Nanobody mutants against ferrous iron transport protein A

The target was ferrous iron transport protein A from Bacillota.

Target sequence: MEGTLKKGFFSRLKGSTKKKSSIDNLSKGKINKDYRITEIKSHDEELDNFLFSLGCYEGEMITLISILGGNYIINIKDARYSIDKDLASAIKIEGK

Starting nanobody, numbered sequentially along the chain: QVQLQESGGGLVQPGGSLRLSCAASGFTASSHMMYWVRQAPEKGLEWVSVILTKHSRKYYADSVKGRFTVSRDNAKNTLYLQMNSLKPEDAAQYYCAKRDGRSGDNEFDVRGQGTQVTVSS

Backbone model:
Amino acid sequence: MEGTLKKGFFSRLKGSTKKKSSIDNLSKGKINKDYRITEIKSHDEELDNFLFSLGCYEGEMITLISILGGNYIINIKDARYSIDKDLASAIKIEGK
Amino acid sequence: QVQLQESGGGLVQPGGSLRLSCAASGFTASSHMMYWVRQAPEKGLEWVSVILTKHSRKYYADSVKGRFTVSRDNAKNTLYLQMNSLKPEDAAQYYCAKRDGRSGDNEFDVRGQGTQVTVSS
Repeated sequence: MEGTLKKGFFSRLKGSTKKKSSIDNLSKGKINKDYRITEIKSHDEELDNFLFSLGCYEGEMITLISILGGNYIINIKDARYSIDKDLASAIKIEGK
Repeated sequence: QVQLQESGGGLVQPGGSLRLSCAASGFTASSHMMYWVRQAPEKGLEWVSVILTKHSRKYYADSVKGRFTVSRDNAKNTLYLQMNSLKPEDAAQYYCAKRDGRSGDNEFDVRGQGTQVTVSS
């Protein structure tokens, strides 16, 4: 039942083809635009594990709904959460 | 034996406040991410809040942000949820839950029996 499927999912070989000048994490994302998560990586494994508990895995689609007073309102798996910039920065995305 | 026991629920009017408690035994609550979740009739479990181990970082569902505050008392091994400005949609059975961050485990390792919050005029 548990997340063996998600843990074995990542490892896209082509992730490094994107230039750093594009939008590379959700804290830099555009409001109301859908992004694909390429990686969850922060300075703190516990923050990464919390994002996994919300369903933020490589390959999942995420939307930045709004930014209010330093809080990033995200939509992932049809639920909305209020996260801070550290968490939003940990969500690496394709910069389209 | 790992156990969580919730208390502090009750009947309040809209705009009122309650403080829920979650007494942990059999493990050290400050060493784990601890969650509050809730379940209204005919609905699934809804994530409400989390308190992390390091730096006591706290996060909330959008629907309760600014009204609810999670905290813990490490000396008492107890987690709290302060609920202010309660609304009818907050009525639910509230549970605290522990998540083991190790792979392969269930989403939540343990939760208590819950405590009922009812909001009515």

All structures and outcomes here were computed, and none was measured in an assay.

The first mutant combined L52H in CDR2 with R99V in CDR3, and the predicted verdict was a large loss. The binder's Leu52 had rested against target Glu46, and its Arg99 against target Ser53, both helical residues. The mutant could not be placed reliably, so either contact might have mattered. The starting design remained the running best.

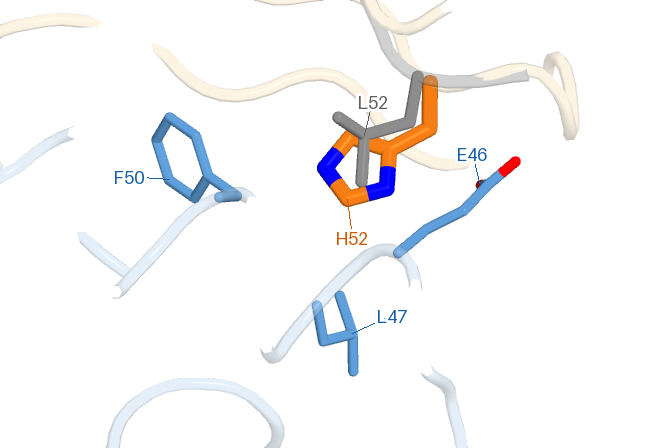
L52H near target Glu46, Leu47 and Phe50, with the old side chain gray, the new one orange and target residues blue. Throughout, dashed lines are the polar contacts of just the one model drawn; the discussion ignores those that don't recur across predictions.

With S103A in CDR3, predicted binding stayed about level with the running best. Ser103 had no consistent partner, whereas the alanine lay against target Phe52. That small hydrophobic contact apparently added little, and the replacement was not kept.

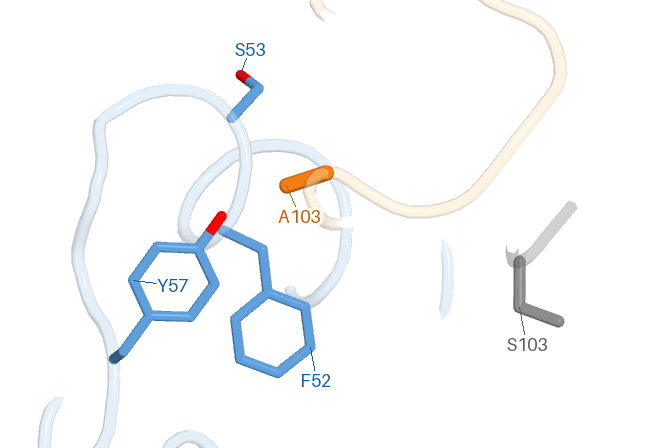
S103A near target Phe52, Ser53 and Tyr57, with the old binder superposed on the new pose.

Given M33K in CDR1 and H55Y in CDR2, the nanobody was expected to bind far less well than the running best. Met33 had lain across target Glu46, Asn49 and Phe50, while His55 made no lasting contact. No dependable complex emerged. I suspect the charge introduced beside the target's phenylalanine, though the two replacements were not separated.

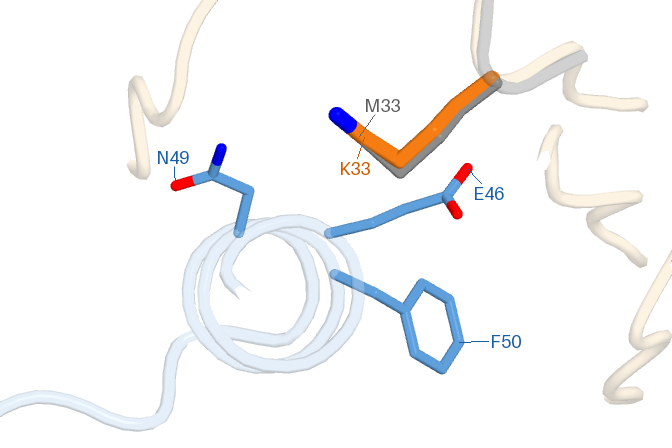
M33K beside target Glu46, Asn49 and Phe50.

Judged against the running best, the modelled hold of the T53K and S103Q mutant was neither firmer nor looser. In CDR2, Lys53 gave up the threonine's side-chain hydrogen bond to target Glu46 but retained the backbone bond and the packing, suggesting that the hydroxyl was dispensable. Gln103 found no regular partner. Neither replacement was carried forward.

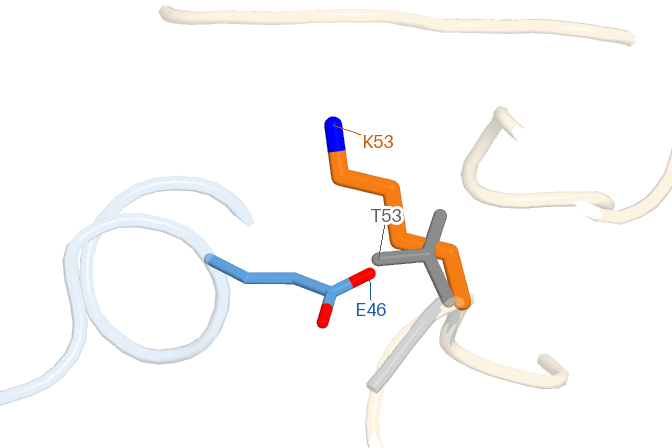
T53K beside target Glu46.

Following K54H and Y59Q, both in CDR2, predicted binding was sharply reduced. Lys54 had only grazed target Asp44 and Glu46, but Tyr59 had fitted against target Phe50, Asp84 and Leu87 and hydrogen-bonded to the aspartate. The mutant had no convincing placement, and losing that well-connected ring seemed the likelier cause.

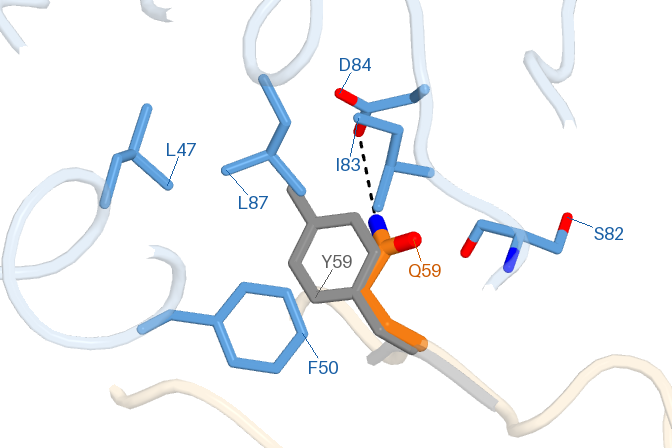
Y59Q among target Phe50, Asp84 and Leu87.

For H55G with D105G, the computed verdict was neutral. Neither original residue had engaged the target consistently. Gly55 stayed out of contact, Gly105 in CDR3 brushed target Ser53 and Tyr57, and framework Lys65 lost its hydrogen bond to target Asn71. These shifts seemed to matter little overall, and the running best stood.

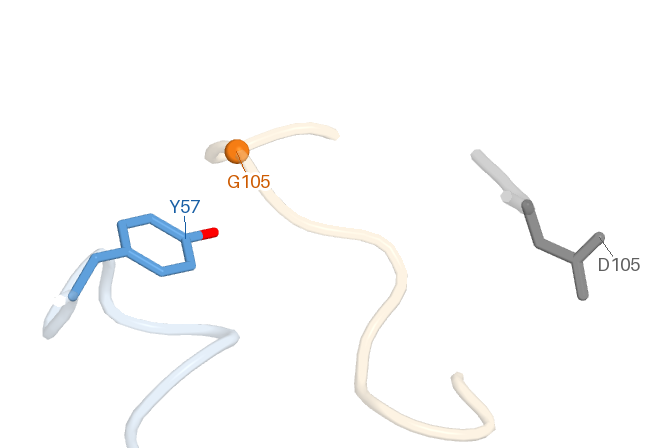
D105G near target Tyr57, with the old binder superposed on the new pose.

With M33S and L52Y, predicted binding deteriorated badly relative to the running best. Both original side chains had leaned on target Glu46, and Met33 had also covered target Asn49 and Phe50. Serine may have left a gap, or tyrosine may have crowded the helix, but the complex was too uncertain to tell.

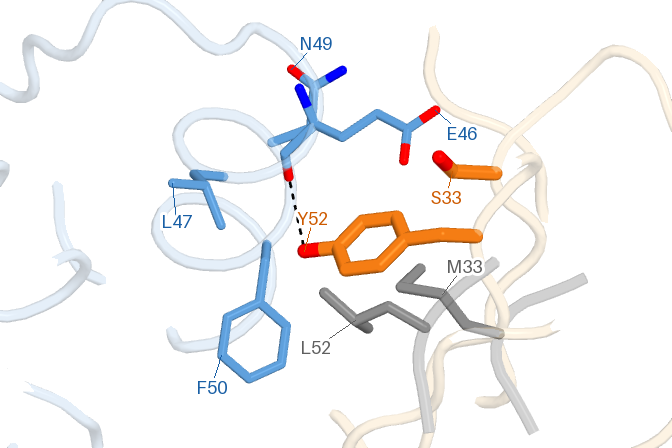
L52Y and M33S beside target Glu46, Asn49 and Phe50.

The mutant carrying L52N and, in CDR3, R102Y was expected to fall far short of the running best. Arg102 had no stable contact to lose, so suspicion fell on exchanging Leu52, against target Glu46, for a polar amide. Without a trustworthy pose, harm from the new tyrosine could not be excluded.

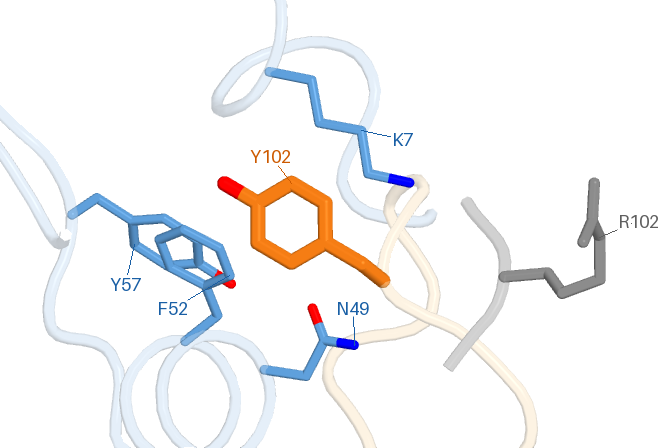
R102Y near target Asn49, Phe52 and Tyr57, with the mutant overlaid on the earlier pose.

The modelled grip of the M33H and L52K mutant was much looser than that of the running best. A lysine might have paired with target Glu46, but no clear binding mode appeared. Two hydrophobic side chains had become polar or charged, and I inferred that this stretch of helix preferred nonpolar cover despite its acidic residue.

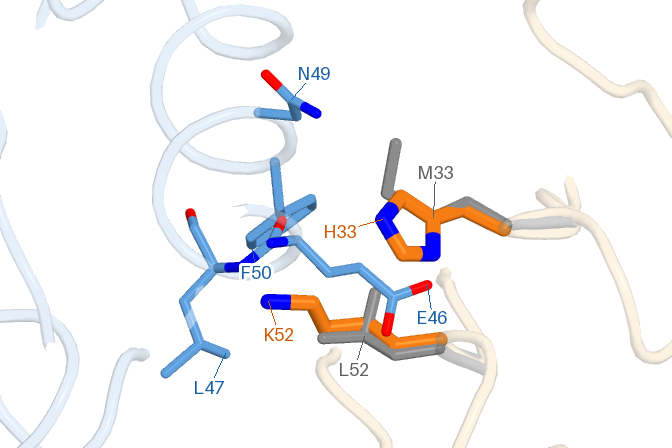
L52K and M33H near target Glu46, Asn49 and Phe50, with the mutant overlaid on the earlier pose.

After V50M alone, in CDR2, predicted binding dropped steeply. The binder's Val50 had sat directly against target Phe50, and the mutant could not be positioned with confidence. Since methionine is also hydrophobic, shape was the probable problem: a longer chain may not fit where the compact valine did.

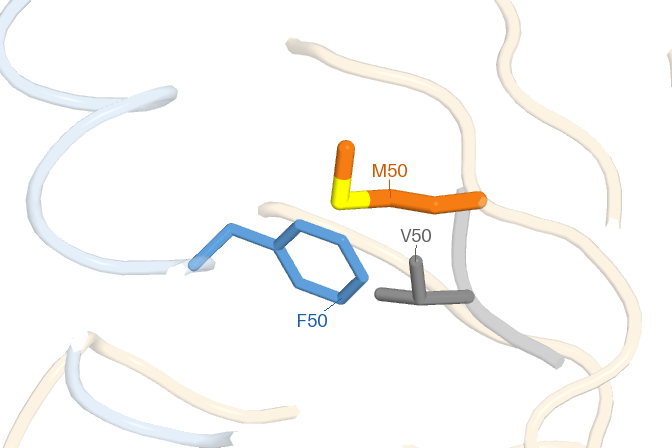
V50M beside target Phe50.

For L52W with R57K in CDR2, the computed verdict was a heavy loss. Arg57 had touched target Leu47 and formed salt bridges with target Asp84 and Asp86. Lysine keeps the charge but lacks the broad guanidinium group suited to spanning two carboxylates, and tryptophan may have been too bulky in place of Leu52. Either could explain why no reliable complex was found.

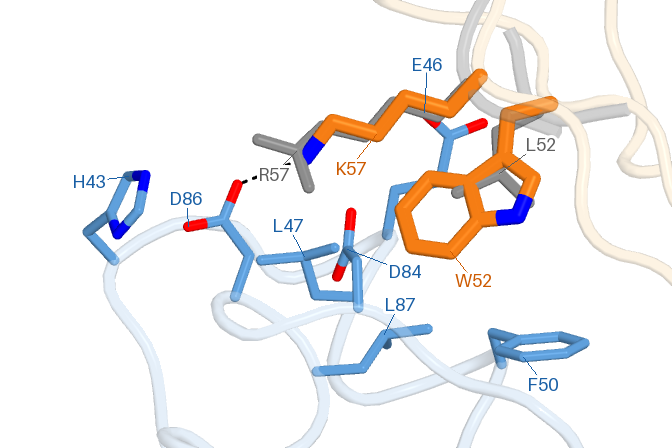
R57K and L52W near target Glu46, Leu47, Asp84 and Asp86.

With M33W alone, predicted binding improved on the running best. Trp33 kept the methionine's contacts with target Glu46, Asn49 and Phe50 and added a hydrogen bond to Glu46. The indole plausibly suited this spot by offering both a broad nonpolar face and an NH donor. Among the surrounding shifts, the binder's Leu52 now reached target Phe50, while its Tyr35 lost close packing there and a hydrogen bond to target Ser53. This mutant became the running best.

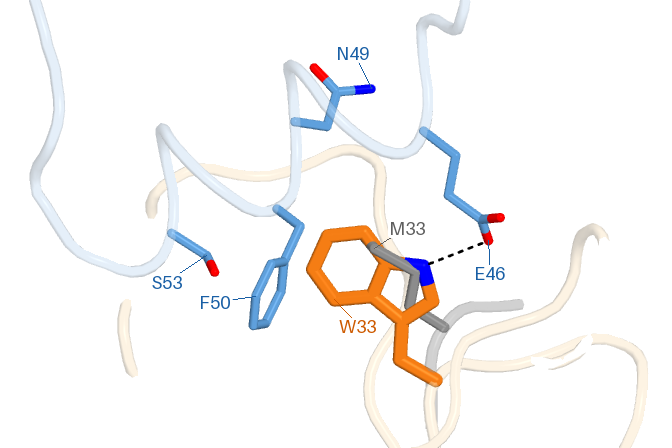
M33W beside target Glu46, Asn49, Phe50 and Ser53.

Given Y59K, the nanobody was expected to bind much more weakly than the new running best. Tyr59 had nestled among target Phe50, Ile83, Asp84 and Leu87, hydrogen-bonding to Asp84. Although lysine could complement that aspartate, the mutant's placement was unresolved, suggesting that charge was no substitute for tyrosine in these largely hydrophobic surroundings.

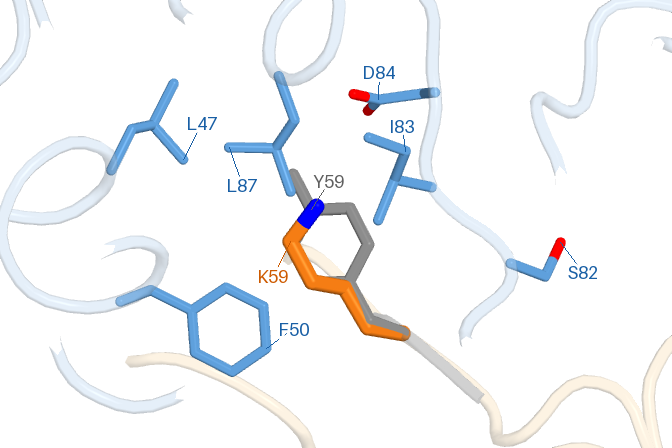
Y59K near target Phe50, Ile83, Asp84 and Leu87, with the mutant overlaid on the earlier pose.

Against the running best, the W33L and Y35M mutant had a far looser computed hold. Leu33 still met target Phe50 but no longer reached Glu46 or Asn49, while Met35, also in CDR1, skimmed the target as the tyrosine had. Other contacts rearranged, and framework Tyr60 lost its backbone hydrogen bond with target Ser82. The smaller side chain at binder position 33 seemed the likelier culprit.

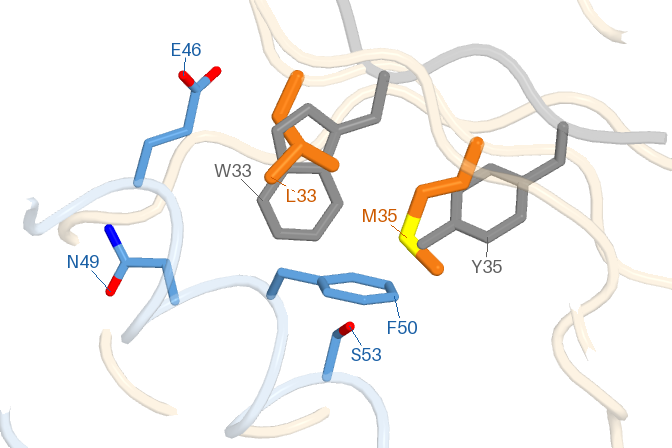
W33L and Y35M beside target Glu46, Asn49, Phe50 and Ser53.

Following L52N and Y59F, predicted binding was greatly reduced. The pair removed both the leucine lying on target Glu46 and Phe50 and the hydroxyl available to target Asp84. No credible pose remained, and this mutant alone could not apportion the damage.

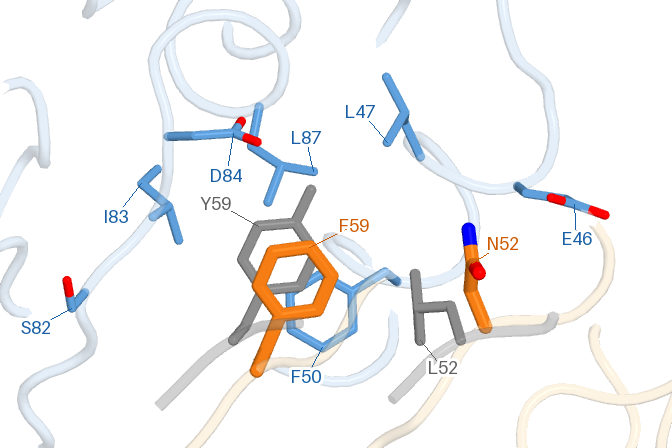
Y59F and L52N near target Glu46, Phe50, Asp84 and Leu87.

For T53V with R99S, the predicted verdict was a gain. Val53 preserved the backbone hydrogen bond to target Glu46 without the threonine's side-chain bond, and Ser99 gave up a glancing contact with target Ser53. The binder's Lys54 also settled against target Asp44. These modest changes did not clearly explain the gain or assign it to either replacement, and both were carried forward.

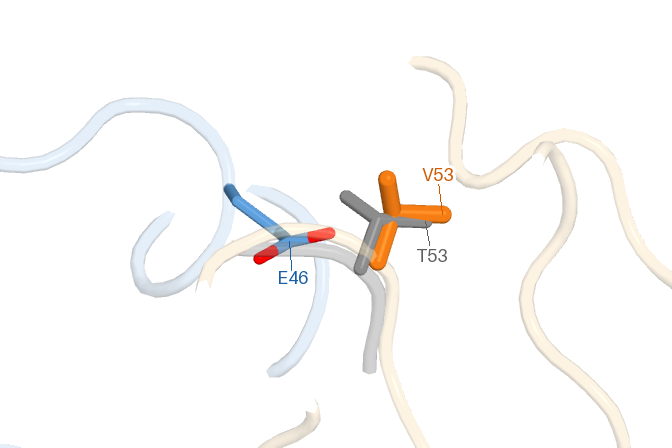
T53V beside target Glu46.

With Y35H and G104A, modelled binding improved relative to the running best. His35 dropped the tyrosine's faint contacts with target Phe50 and Ser53. In CDR3, Ala104 just reached target Ser53, where the glycine had grazed target Phe52 and Tyr57. The contacts offered no real explanation, although alanine may have stiffened the loop. Both replacements were kept.

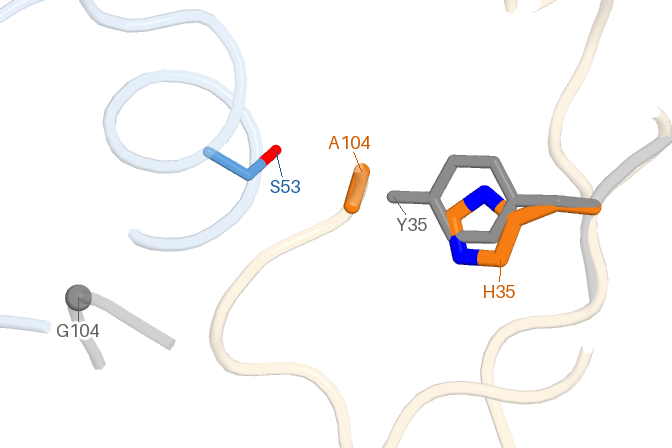
G104A and Y35H near target Ser53, with the old binder superposed on the new pose.

Given Y59F by itself, the mutant was expected to fall far below the running best in binding. Phe59 lay against target Leu47, Phe50 and Leu87 but lost Ile83 and Asp84, including the hydrogen bond. Only the hydroxyl had been removed, which argued strongly that its bond to target Asp84 anchored this part of the interface. Tyr59 was retained.

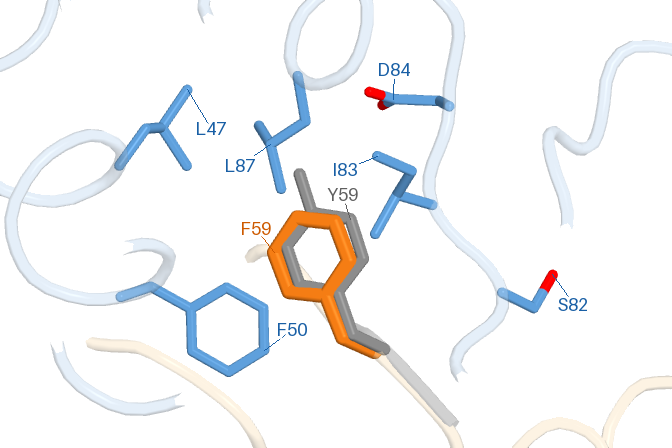
Y59F among target Leu47, Phe50, Ile83, Asp84 and Leu87.

Judged against the running best, the predicted hold of the H55R and D105V mutant was firmer. Arg55, like the histidine, had no lasting partner. Asp105 had only skimmed target Ser53, whereas Val105 packed against target Leu54. That hydrophobic pairing was a plausible source of the gain, though it was not tested alone, and both replacements were adopted.

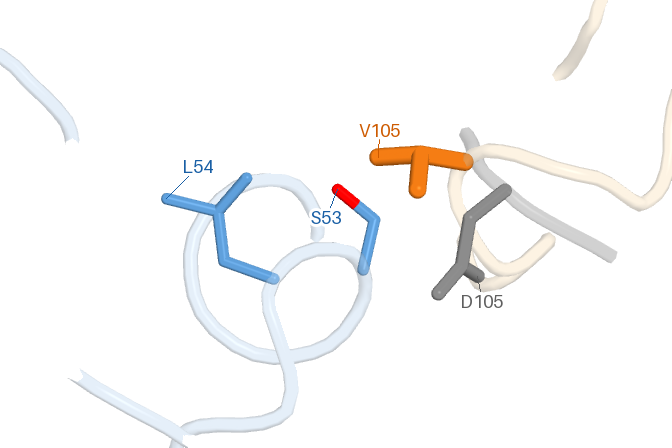
D105V beside target Ser53 and Leu54.

The best design overall carried M33W, Y35H, T53V, H55R, R99S, G104A and D105V. It was predicted to bind far better than the starting nanobody, with a confidently modelled interface.

Final sequence: QVQLQESGGGLVQPGGSLRLSCAASGFTASSHWMHWVRQAPEKGLEWVSVILVKRSRKYYADSVKGRFTVSRDNAKNTLYLQMNSLKPEDAAQYYCAKSDGRSAVNEFDVRGQGTQVTVSS

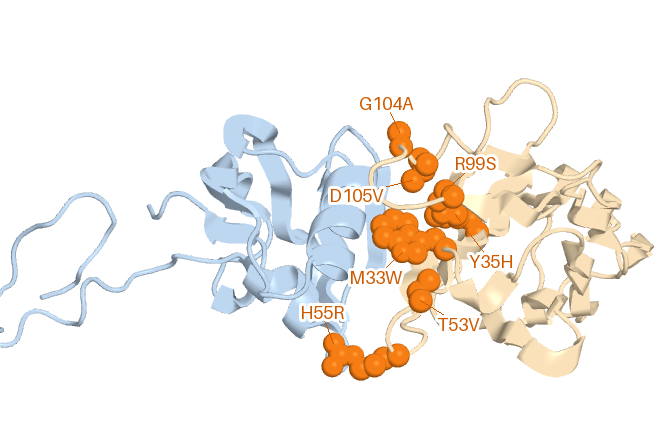
The whole final complex, with the target pale blue, the binder pale orange and side chains that differ from the start as orange spheres.

Taken together, the predictions favored a binder that surrounded target Phe50 with well-fitted hydrophobic side chains: Trp33, framework Trp47, a compact Val50, Leu52 and Tyr59. Two of these also supplied hydrogen bonds, Trp33 to target Glu46 and Tyr59 to target Asp84. Around that core, the favored design set Arg57 against target Asp84 and Asp86, Lys54 against target Asp44, and a nonpolar Val105 against target Leu54. Backbone hydrogen bonds tied the binder's Val53, Tyr60 and Asp62 to target Glu46, Ser82 and Arg80, respectively.

The clearest things to avoid in the binder, by these predictions, were methionine at position 50 and any loss of Tyr59, even just its hydroxyl. Replacing Leu52 or Arg57, or putting lysine, serine, histidine or leucine at position 33, was also disfavored, though only ever alongside a second replacement. Binder positions 53, 55, 103 and 105 left the most room for variation.